Our target is a Roadblock/LAMTOR2 domain-containing protein from Actinoalloteichus, and the sequence we use may be just one domain of it. The site is made mostly of strands, with a few loops, and mixes hydrophobic side chains with several arginines.

Here is the target: MTASCAAAVSVHTATGGSFTLVLVANRSAGSVSLACRGRGFASFASREAGLLLRTVTTERPSATTTFNVIDRARQTGQLRVTVLGPRAIMQVAVGNLVLQRFIVPDRATLATATARVVDHLAEARSA

And here is the starting design, a 67-residue minibinder: MRRRRSAREALLALLLKIYIQLDKYYDRVLSSGNPSESDIDRILRVLDKIQDALEDNGFDFYFSADD

Computed backbone of the complex, before any changes:
Amino acid sequence: MTASCAAAVSVHTATGGSFTLVLVANRSAGSVSLACRGRGFASFASREAGLLLRTVTTERPSATTTFNVIDRARQTGQLRVTVLGPRAIMQVAVGNLVLQRFIVPDRATLATATARVVDHLAEARSA
Amino acid sequence: MRRRRSAREALLALLLKIYIQLDKYYDRVLSSGNPSESDIDRILRVLDKIQDALEDNGFDFYFSADD
């Protein structure tokens, strides 16, 4: 009964639009999917989820990490995650084109959500 | 069909190129080692406004190459 796990994070655009980012763990695939505004836009493996967690929990005042993801059209893309003080900026790009951008005003909320999906995936093999 | 390449579509294509170049500039500012938060906020607002303008005019970023 614990095959999936979903965690939600409030995000906004730089112009002020508010949305919900959802992280969905898929235990059988060992992956996390990101969705926003009812649209899945990226998925990545548990290793990249761990990198995301380490990035958003950094003690440094700023940091940027880039991860490979598979986008909705099954193309290889990148998730760029930038930490600036209490905020995280997340951007999904394919080639030179950023397809989705949002700001997490309190990166601790993203850290909590990411930790839940990482923990869920780590327990999947024993369940 | 020549109606696919109106002056409006040409302007939107140019705006998309500006978006891509401004995003490259954003990356350079982040990589400088001492990014000003106010400068970053200004750049992000412009990028979001350009994206909003393109989407308001029918540009779907996930399928954008078809226009």

The binder meets the site with two helices and the loop that follows them. Helix 1 reaches the target's Arg80, Leu97 and Val98, helix 2 reaches its Ala14, Arg87 and Ile89, and the loop lies against its Phe41 and Leu99.

Every structure and outcome here is computed rather than measured, with changes in binding taken from how a structure prediction model rates each variant's interface. A script chooses the substitutions, always in the binder. We compare each mutant with the template, meaning the best design up to that point.

## Leu16 and Leu44

We begin with Leu16→Met in helix 1 and Leu44→Trp in helix 2. Leu16 only grazes the target's Leu97, while Leu44 rests against its Ile89.

The mutant is a far poorer predicted binder, and the template stays. The model cannot place it reliably, so there are no new contacts to read. Tryptophan may not fit where leucine did, but either substitution could be responsible.

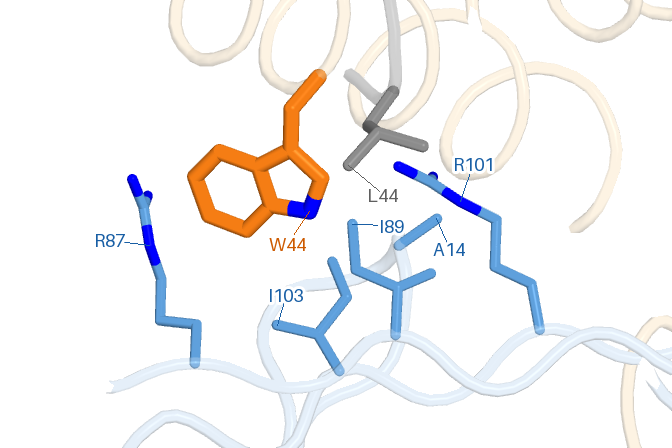
Leu44→Trp near Ile89, Arg101 and Ile103, with the old side chain in gray, the new one in orange and target residues in blue. The close-ups each come from a single predicted structure, whose polar contacts are dashed; only those that persist from model to model count as bonds in the text.

## Tyr19

Next is Tyr19→Leu, in helix 1. The tyrosine lies against the target's Leu97 and Val98 and hydrogen-bonds to the Val98 backbone and to Arg101.

The predicted effect is negative, so we keep Tyr19. No dependable pose emerges. Leucine is hydrophobic too, but it lacks the ring and the hydroxyl, which suggests that this spot needs tyrosine's combination of packing and hydrogen bonding.

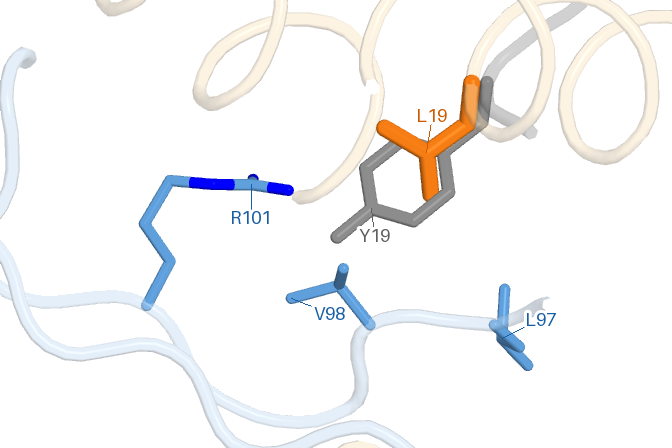
Tyr19→Leu beside the target's Leu97, Val98 and Arg101.

## Asp27

Further along helix 1, we make Asp27→Asn. The aspartate forms a salt bridge with the target's Arg80.

Here we see a large predicted gain, and this mutant becomes the template. Asn27 still engages Arg80, now through a hydrogen bond. Trading a salt bridge for that hardly explains the gain. Perhaps a neutral amide is easier to bury, or eases repulsion from the binder's Asp23, one turn away.

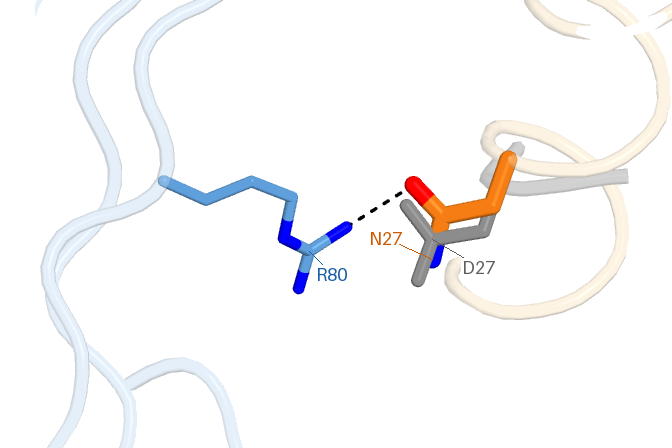
Asp27→Asn next to the target's Arg80.

## Gln51 and Tyr62

Now we pair Gln51→Arg in helix 2 with Tyr62→Gly in the loop. In the current template, Gln51 hydrogen-bonds to the backbone of the target's Leu99, and Tyr62 leans on its Arg72 and Leu99.

The pair ranks better, and both substitutions carry forward. Arg51 keeps the backbone bond and adds one to the target's Gln100, while Gly62 makes no lasting contact. Elsewhere, the binder's Asp23 pairs with Arg101, its Asp52 bonds to Thr15 and its Phe63 settles on Phe41, although Tyr19 loses its bond to Arg101. Arginine's reach may help, or glycine may let the loop rearrange; we cannot separate the two.

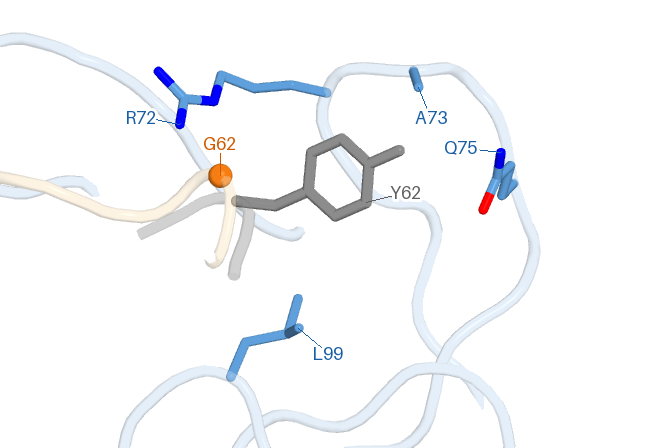
Tyr62→Gly with the target's Arg72, Gln75 and Leu99.

## Tyr25

Consider Tyr25→Glu, at a helix 1 position that has no consistent contact with the target.

The predicted effect is neutral, and the template is unchanged. Glutamate finds no partner either, probably because this position lies outside the interface.

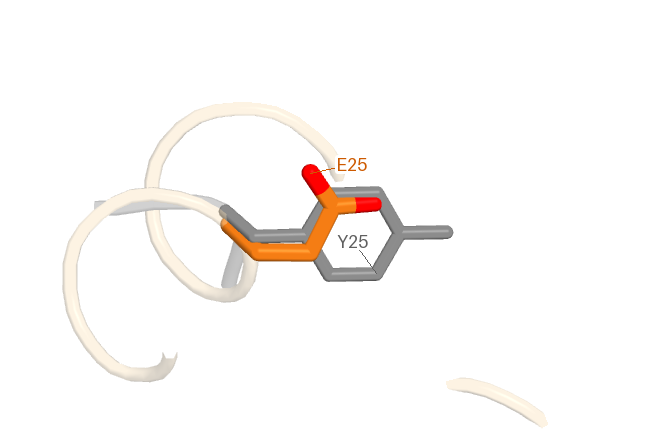
Tyr25→Glu, with no target residue near enough to draw.

## Leu16, Ser31 and Leu44

This mutant combines Leu16→Tyr, Ser31→Trp and Leu44→Arg. Leu16 brushes the target's Leu97, Ser31 in helix 1 has no regular partner, and Leu44 sits against the target's Ile89.

It underperforms badly in silico and is set aside. Its placement is too uncertain to interpret. Arginine would bring positive charge to a hydrophobic contact on an arginine-rich surface, but the two new aromatic rings are suspects as well.

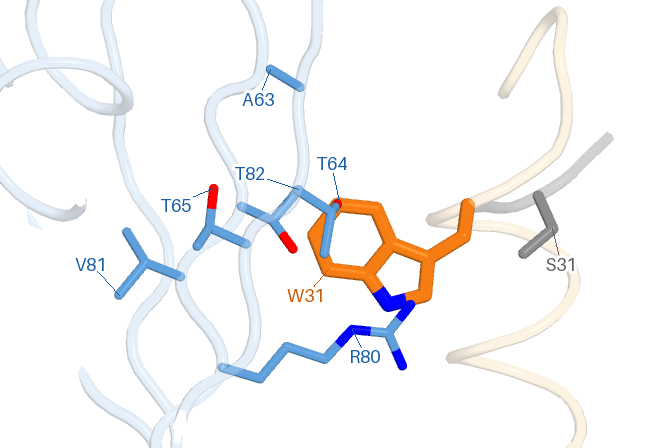
Ser31→Trp, overlaid on the template's pose, near the target's Thr64, Arg80 and Thr82.

## Ile20

Next comes Ile20→Leu in helix 1, where the isoleucine touches the target's Asn96.

The mutant ranks about level with the template, which we retain. Leucine contacts the target's Leu97 instead, so one modest contact seems to replace another of similar value.

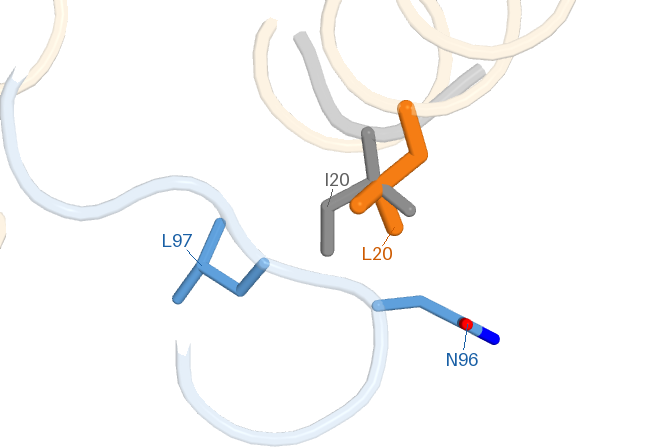
Ile20→Leu alongside the target's Asn96 and Leu97.

## Leu16 and Asp52

We turn to Leu16→Trp with Asp52→Glu. Leu16 skims the target's Leu97, and Asp52, in helix 2, hydrogen-bonds to its Thr15.

The result is a large predicted loss, so neither is adopted. The model offers no trustworthy complex. Glutamate is the milder change, and every mutant altering Leu16 has fared badly, so suspicion falls on the tryptophan, though it is not tested alone.

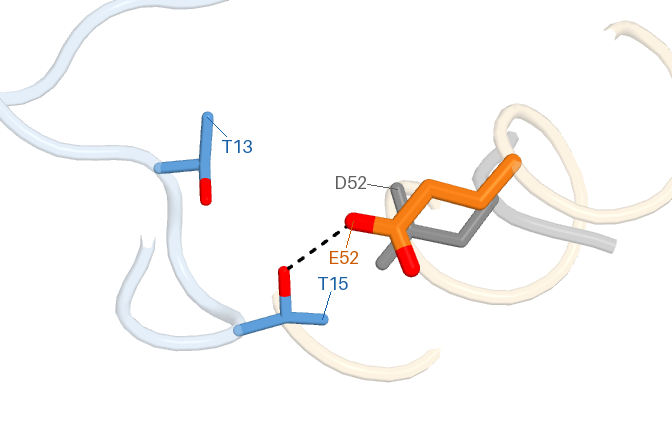
Asp52→Glu near the target's Thr13 and Thr15.

## Asp23, Leu44 and Phe61

Here we have Asp23→Trp in helix 1, Leu44→Tyr in helix 2 and Phe61→Val in the loop. On the target, Asp23 forms a salt bridge with Arg101, Leu44 meets Ile89, and Phe61 covers Leu97 and Leu99.

This combination ranks far worse, leaving the template in place. Without a credible pose, we can only note that it removes a charge pair, adds bulk on both helices and shrinks a hydrophobic contact. Any of these could matter.

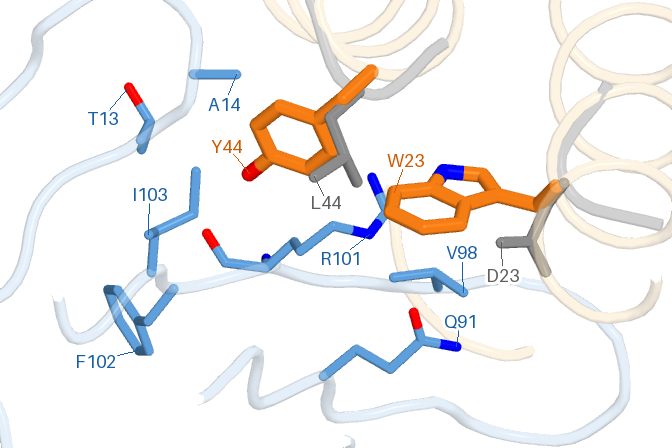
Leu44→Tyr and Asp23→Trp, overlaid on the template's pose, with the target's Ala14, Val98, Arg101 and Ile103.

## Leu22 and Ser64

Take Leu22→Ile in helix 1 and Ser64→Arg in the loop. Neither original residue holds a contact with the target.

Predicted binding is essentially unchanged, and we stay with the template. Ile22 remains out of contact, while Arg64 makes a backbone hydrogen bond with the target's Arg72. That bond apparently adds little.

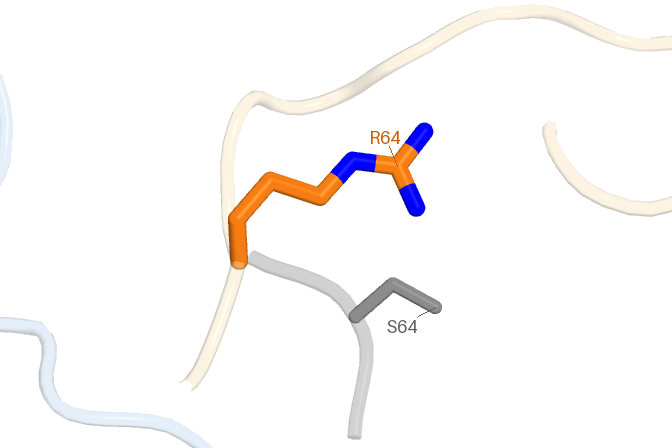
Ser64→Arg, with the old binder overlaid on the new pose and no target residue within drawing range.

## Tyr26 and Gly62

Now we try Tyr26→Leu in helix 1 and Gly62→Ala in the loop. Tyr26 lightly touches the target's Ile89 and Gln91, and Gly62 has no stable partner.

The mutant is a poorer predicted binder and goes no further. Leu26 just reaches the target's Gln91 and Arg101, and Ala62 grazes its Leu99. The binder's Asp23 and Leu44 gain packing, but its Tyr19 slips off Val98, Asp48 loses a salt bridge to Arg101, and Arg51 lets go of Gln100. Residues with little direct contact may therefore influence how their neighbours sit.

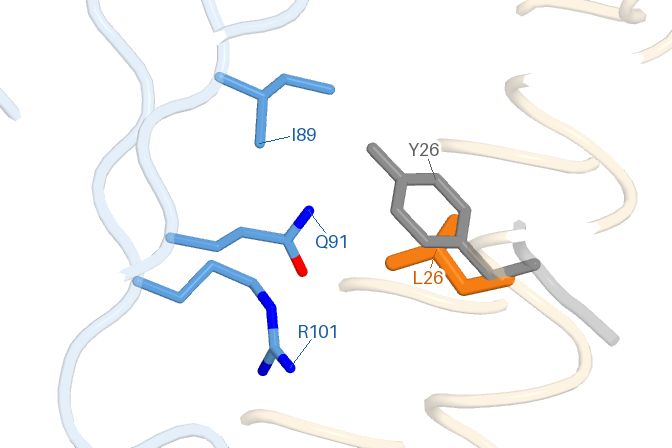
Tyr26→Leu with the target's Ile89, Gln91 and Arg101.

## Leu44 and Arg51

Both substitutions here are in helix 2: Leu44→Met and Arg51→Met. Leu44 contacts the target's Ile89, and Arg51 hydrogen-bonds to its Leu99 backbone and Gln100.

The predicted effect is strongly negative, and the template stands. The model settles on no convincing arrangement. Methionine cannot reproduce arginine's hydrogen bonds, which is a plausible cause, although the change at position 44 may contribute.

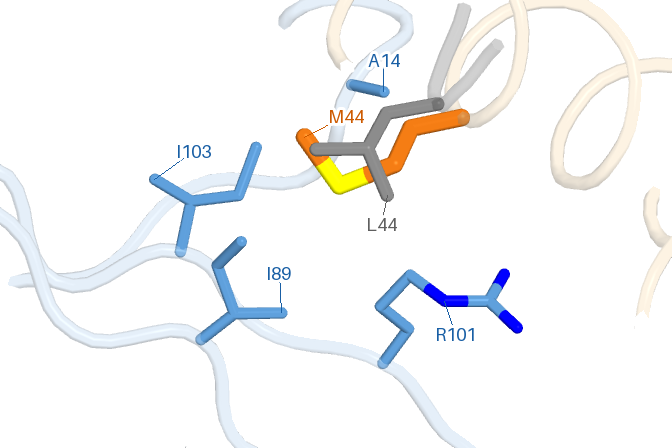
Leu44→Met among the target's Ala14, Ile89, Arg101 and Ile103.

## Leu44 and Arg51 again

The same positions now receive Leu44→Ile and Arg51→Leu, again replacing the contact with the target's Ile89 and the bonds to its Leu99 and Gln100.

This mutant also ranks far worse and is dropped. Its pose is unreliable. Leucine at 51 has no polar tip, and isoleucine at 44 branches closer to the backbone, so either lost bonds or altered shape could be the reason.

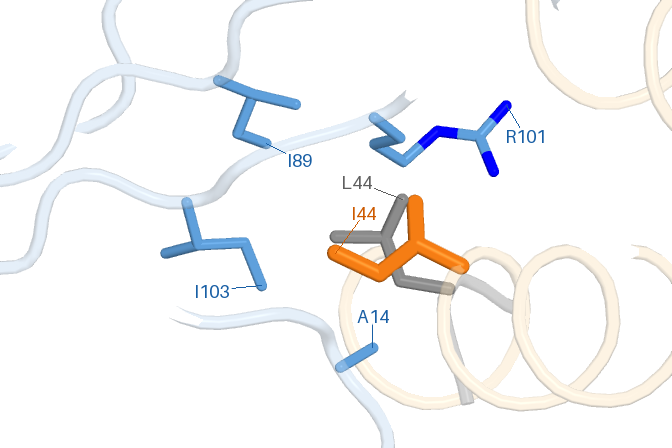
Leu44→Ile among the target's Ala14, Ile89, Arg101 and Ile103.

## Asp23, Ser31 and Asp52

Next we combine Asp23→Ser, Ser31→Asp and Asp52→Glu. Asp23 pairs with the target's Arg101, Ser31 has no settled contact, and Asp52 bonds to the target's Thr15.

The mutant outperforms the template in silico, so all three carry forward. Ser23 hydrogen-bonds to Arg101, Asp31 forms a salt bridge with Arg80, and Glu52 both bonds to Thr15 and rests against it. The binder's Tyr19 regains Arg101, its Lys24 meets Asn96 and its Asn27 bonds to Gln91, while its Asp48 loses the salt bridge to Arg101 and its Lys49 leaves Thr15.

Moving an acid along helix 1 may suit the target's arginines better, but no single substitution can take the credit. Since Glu52 is tolerated here, Trp16 looks the likelier cause of the earlier loss.

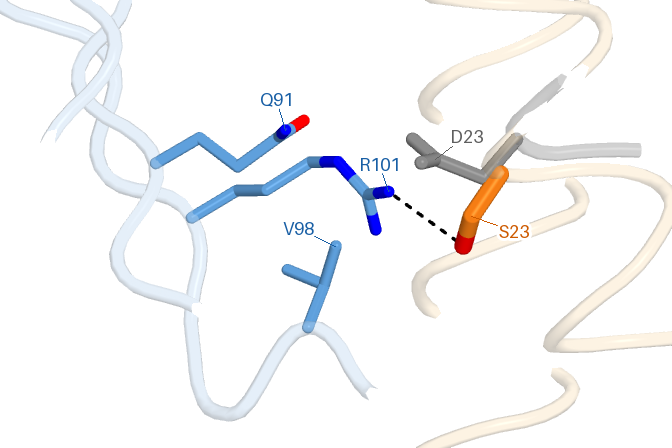
Asp23→Ser near the target's Gln91, Val98 and Arg101.

## Ile20, Glu37 and Arg51

We now test Ile20→Arg, Glu37→Ile and Arg51→Ala. Ile20 brushes the target's Asn96 and Leu97. Glu37, in helix 2, lies on the target's Leu84 and pairs with its Arg87, while Arg51 bonds to its Leu99 backbone and Gln100.

The predicted loss is large, and we keep the template. Arg20 touches and hydrogen-bonds to Asn96, but Ile37 scarcely reaches Arg87 and Ala51 loses contact. The binder's Leu44 gains Arg101 and Ile103, while its Lys24, Phe61 and Phe63 part from Asn96, Leu97 and Phe102, respectively. Losing polar anchors at both ends of helix 2 probably outweighs the additions.

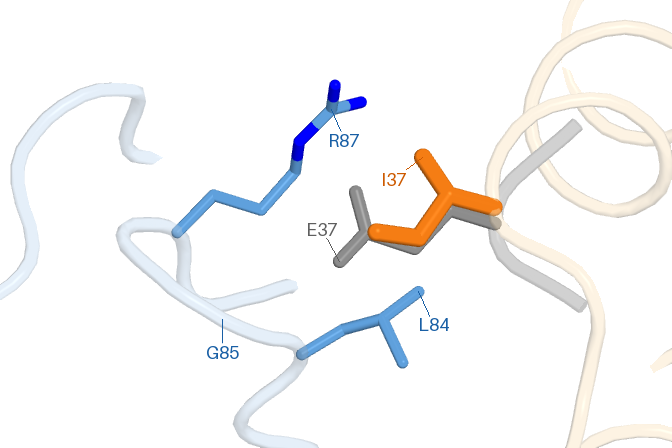
Glu37→Ile beside the target's Leu84, Gly85 and Arg87.

## Asn27, Arg45 and Asp48

Here the substitutions are Asn27→Gln, Arg45→Lys and Asp48→Ile. Asn27 lies against the target's Arg80 and bonds to its Gln91. In helix 2, Arg45 and Asp48 both touch the target's Ala14, and Asp48 also bonds to its backbone.

The mutant underperforms in silico and is not adopted. Gln27 keeps Gln91 but leaves Arg80, Lys45 disengages, and Ile48 touches Ala14 without the hydrogen bond. The binder's Asp31 trades Arg80 for Thr64, its Arg51 loses the bond to Gln100, and its Glu52 loses the bond to Thr15. Extra packing by its Leu44 and Phe63 seems unable to make up for this thinner polar network.

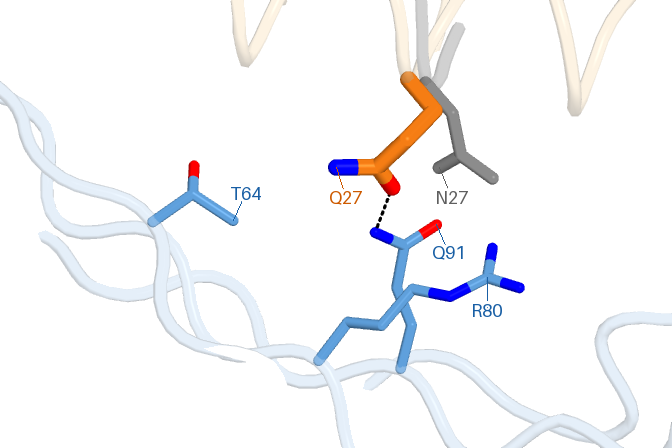
Asn27→Gln with the target's Thr64, Arg80 and Gln91.

## What this target wants

The best design overall is the template that emerged from Asp23→Ser, Ser31→Asp and Asp52→Glu, and it also carries Asp27→Asn, Gln51→Arg and Tyr62→Gly. It is a far better predicted binder than the start, with a confidently modelled interface.

Its sequence is: MRRRRSAREALLALLLKIYIQLSKYYNRVLDSGNPSESDIDRILRVLDKIREALEDNGFDFGFSADD

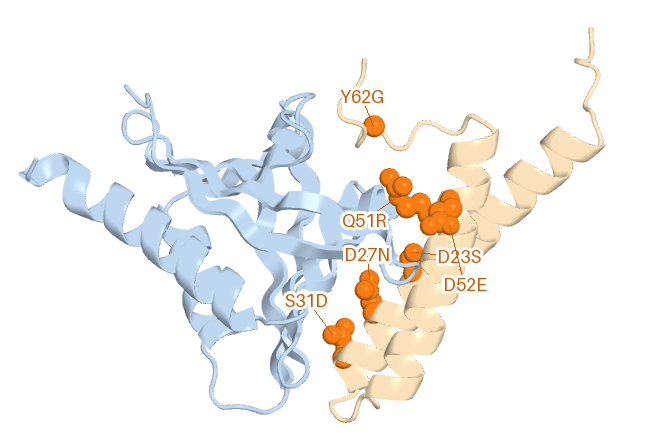
The final complex, with the target in pale blue, the binder in pale orange and side chains that differ from the start as orange spheres.

On helix 1, the predictions favor tyrosine at 19, covering the target's Leu97 and Val98 while bonding to the Val98 backbone and Arg101. They favor asparagine over aspartate at 27, near the target's Arg80 and Gln91. These two preferences rest on single substitutions. With less certainty, they favor a small polar residue at 23 for Arg101 and an acid at 31 for Arg80.

On helix 2, the favored design has acids at 37 and 41 for the target's Arg87, leucine at 44 against its Ile89, and aspartate at 48 for its Ala14 backbone. A long hydrogen-bond donor at 51 reaches the target's Leu99 and Gln100, and glutamate at 52 meets its Thr15. In the loop, phenylalanines at 59, 61 and 63 cover the target's Leu97, Leu99, Phe41 and Phe102, with glycine at 62.

The predictions disfavor replacing Leu16 or Leu44, and putting nonpolar residues at 37, 48 or 51, although each of those changes comes mixed with others. The substitutions tried at 22, 25 and 64 make little difference. Overall, the predictions favor preserving the hydrophobic contacts and surrounding them with well-placed polar side chains.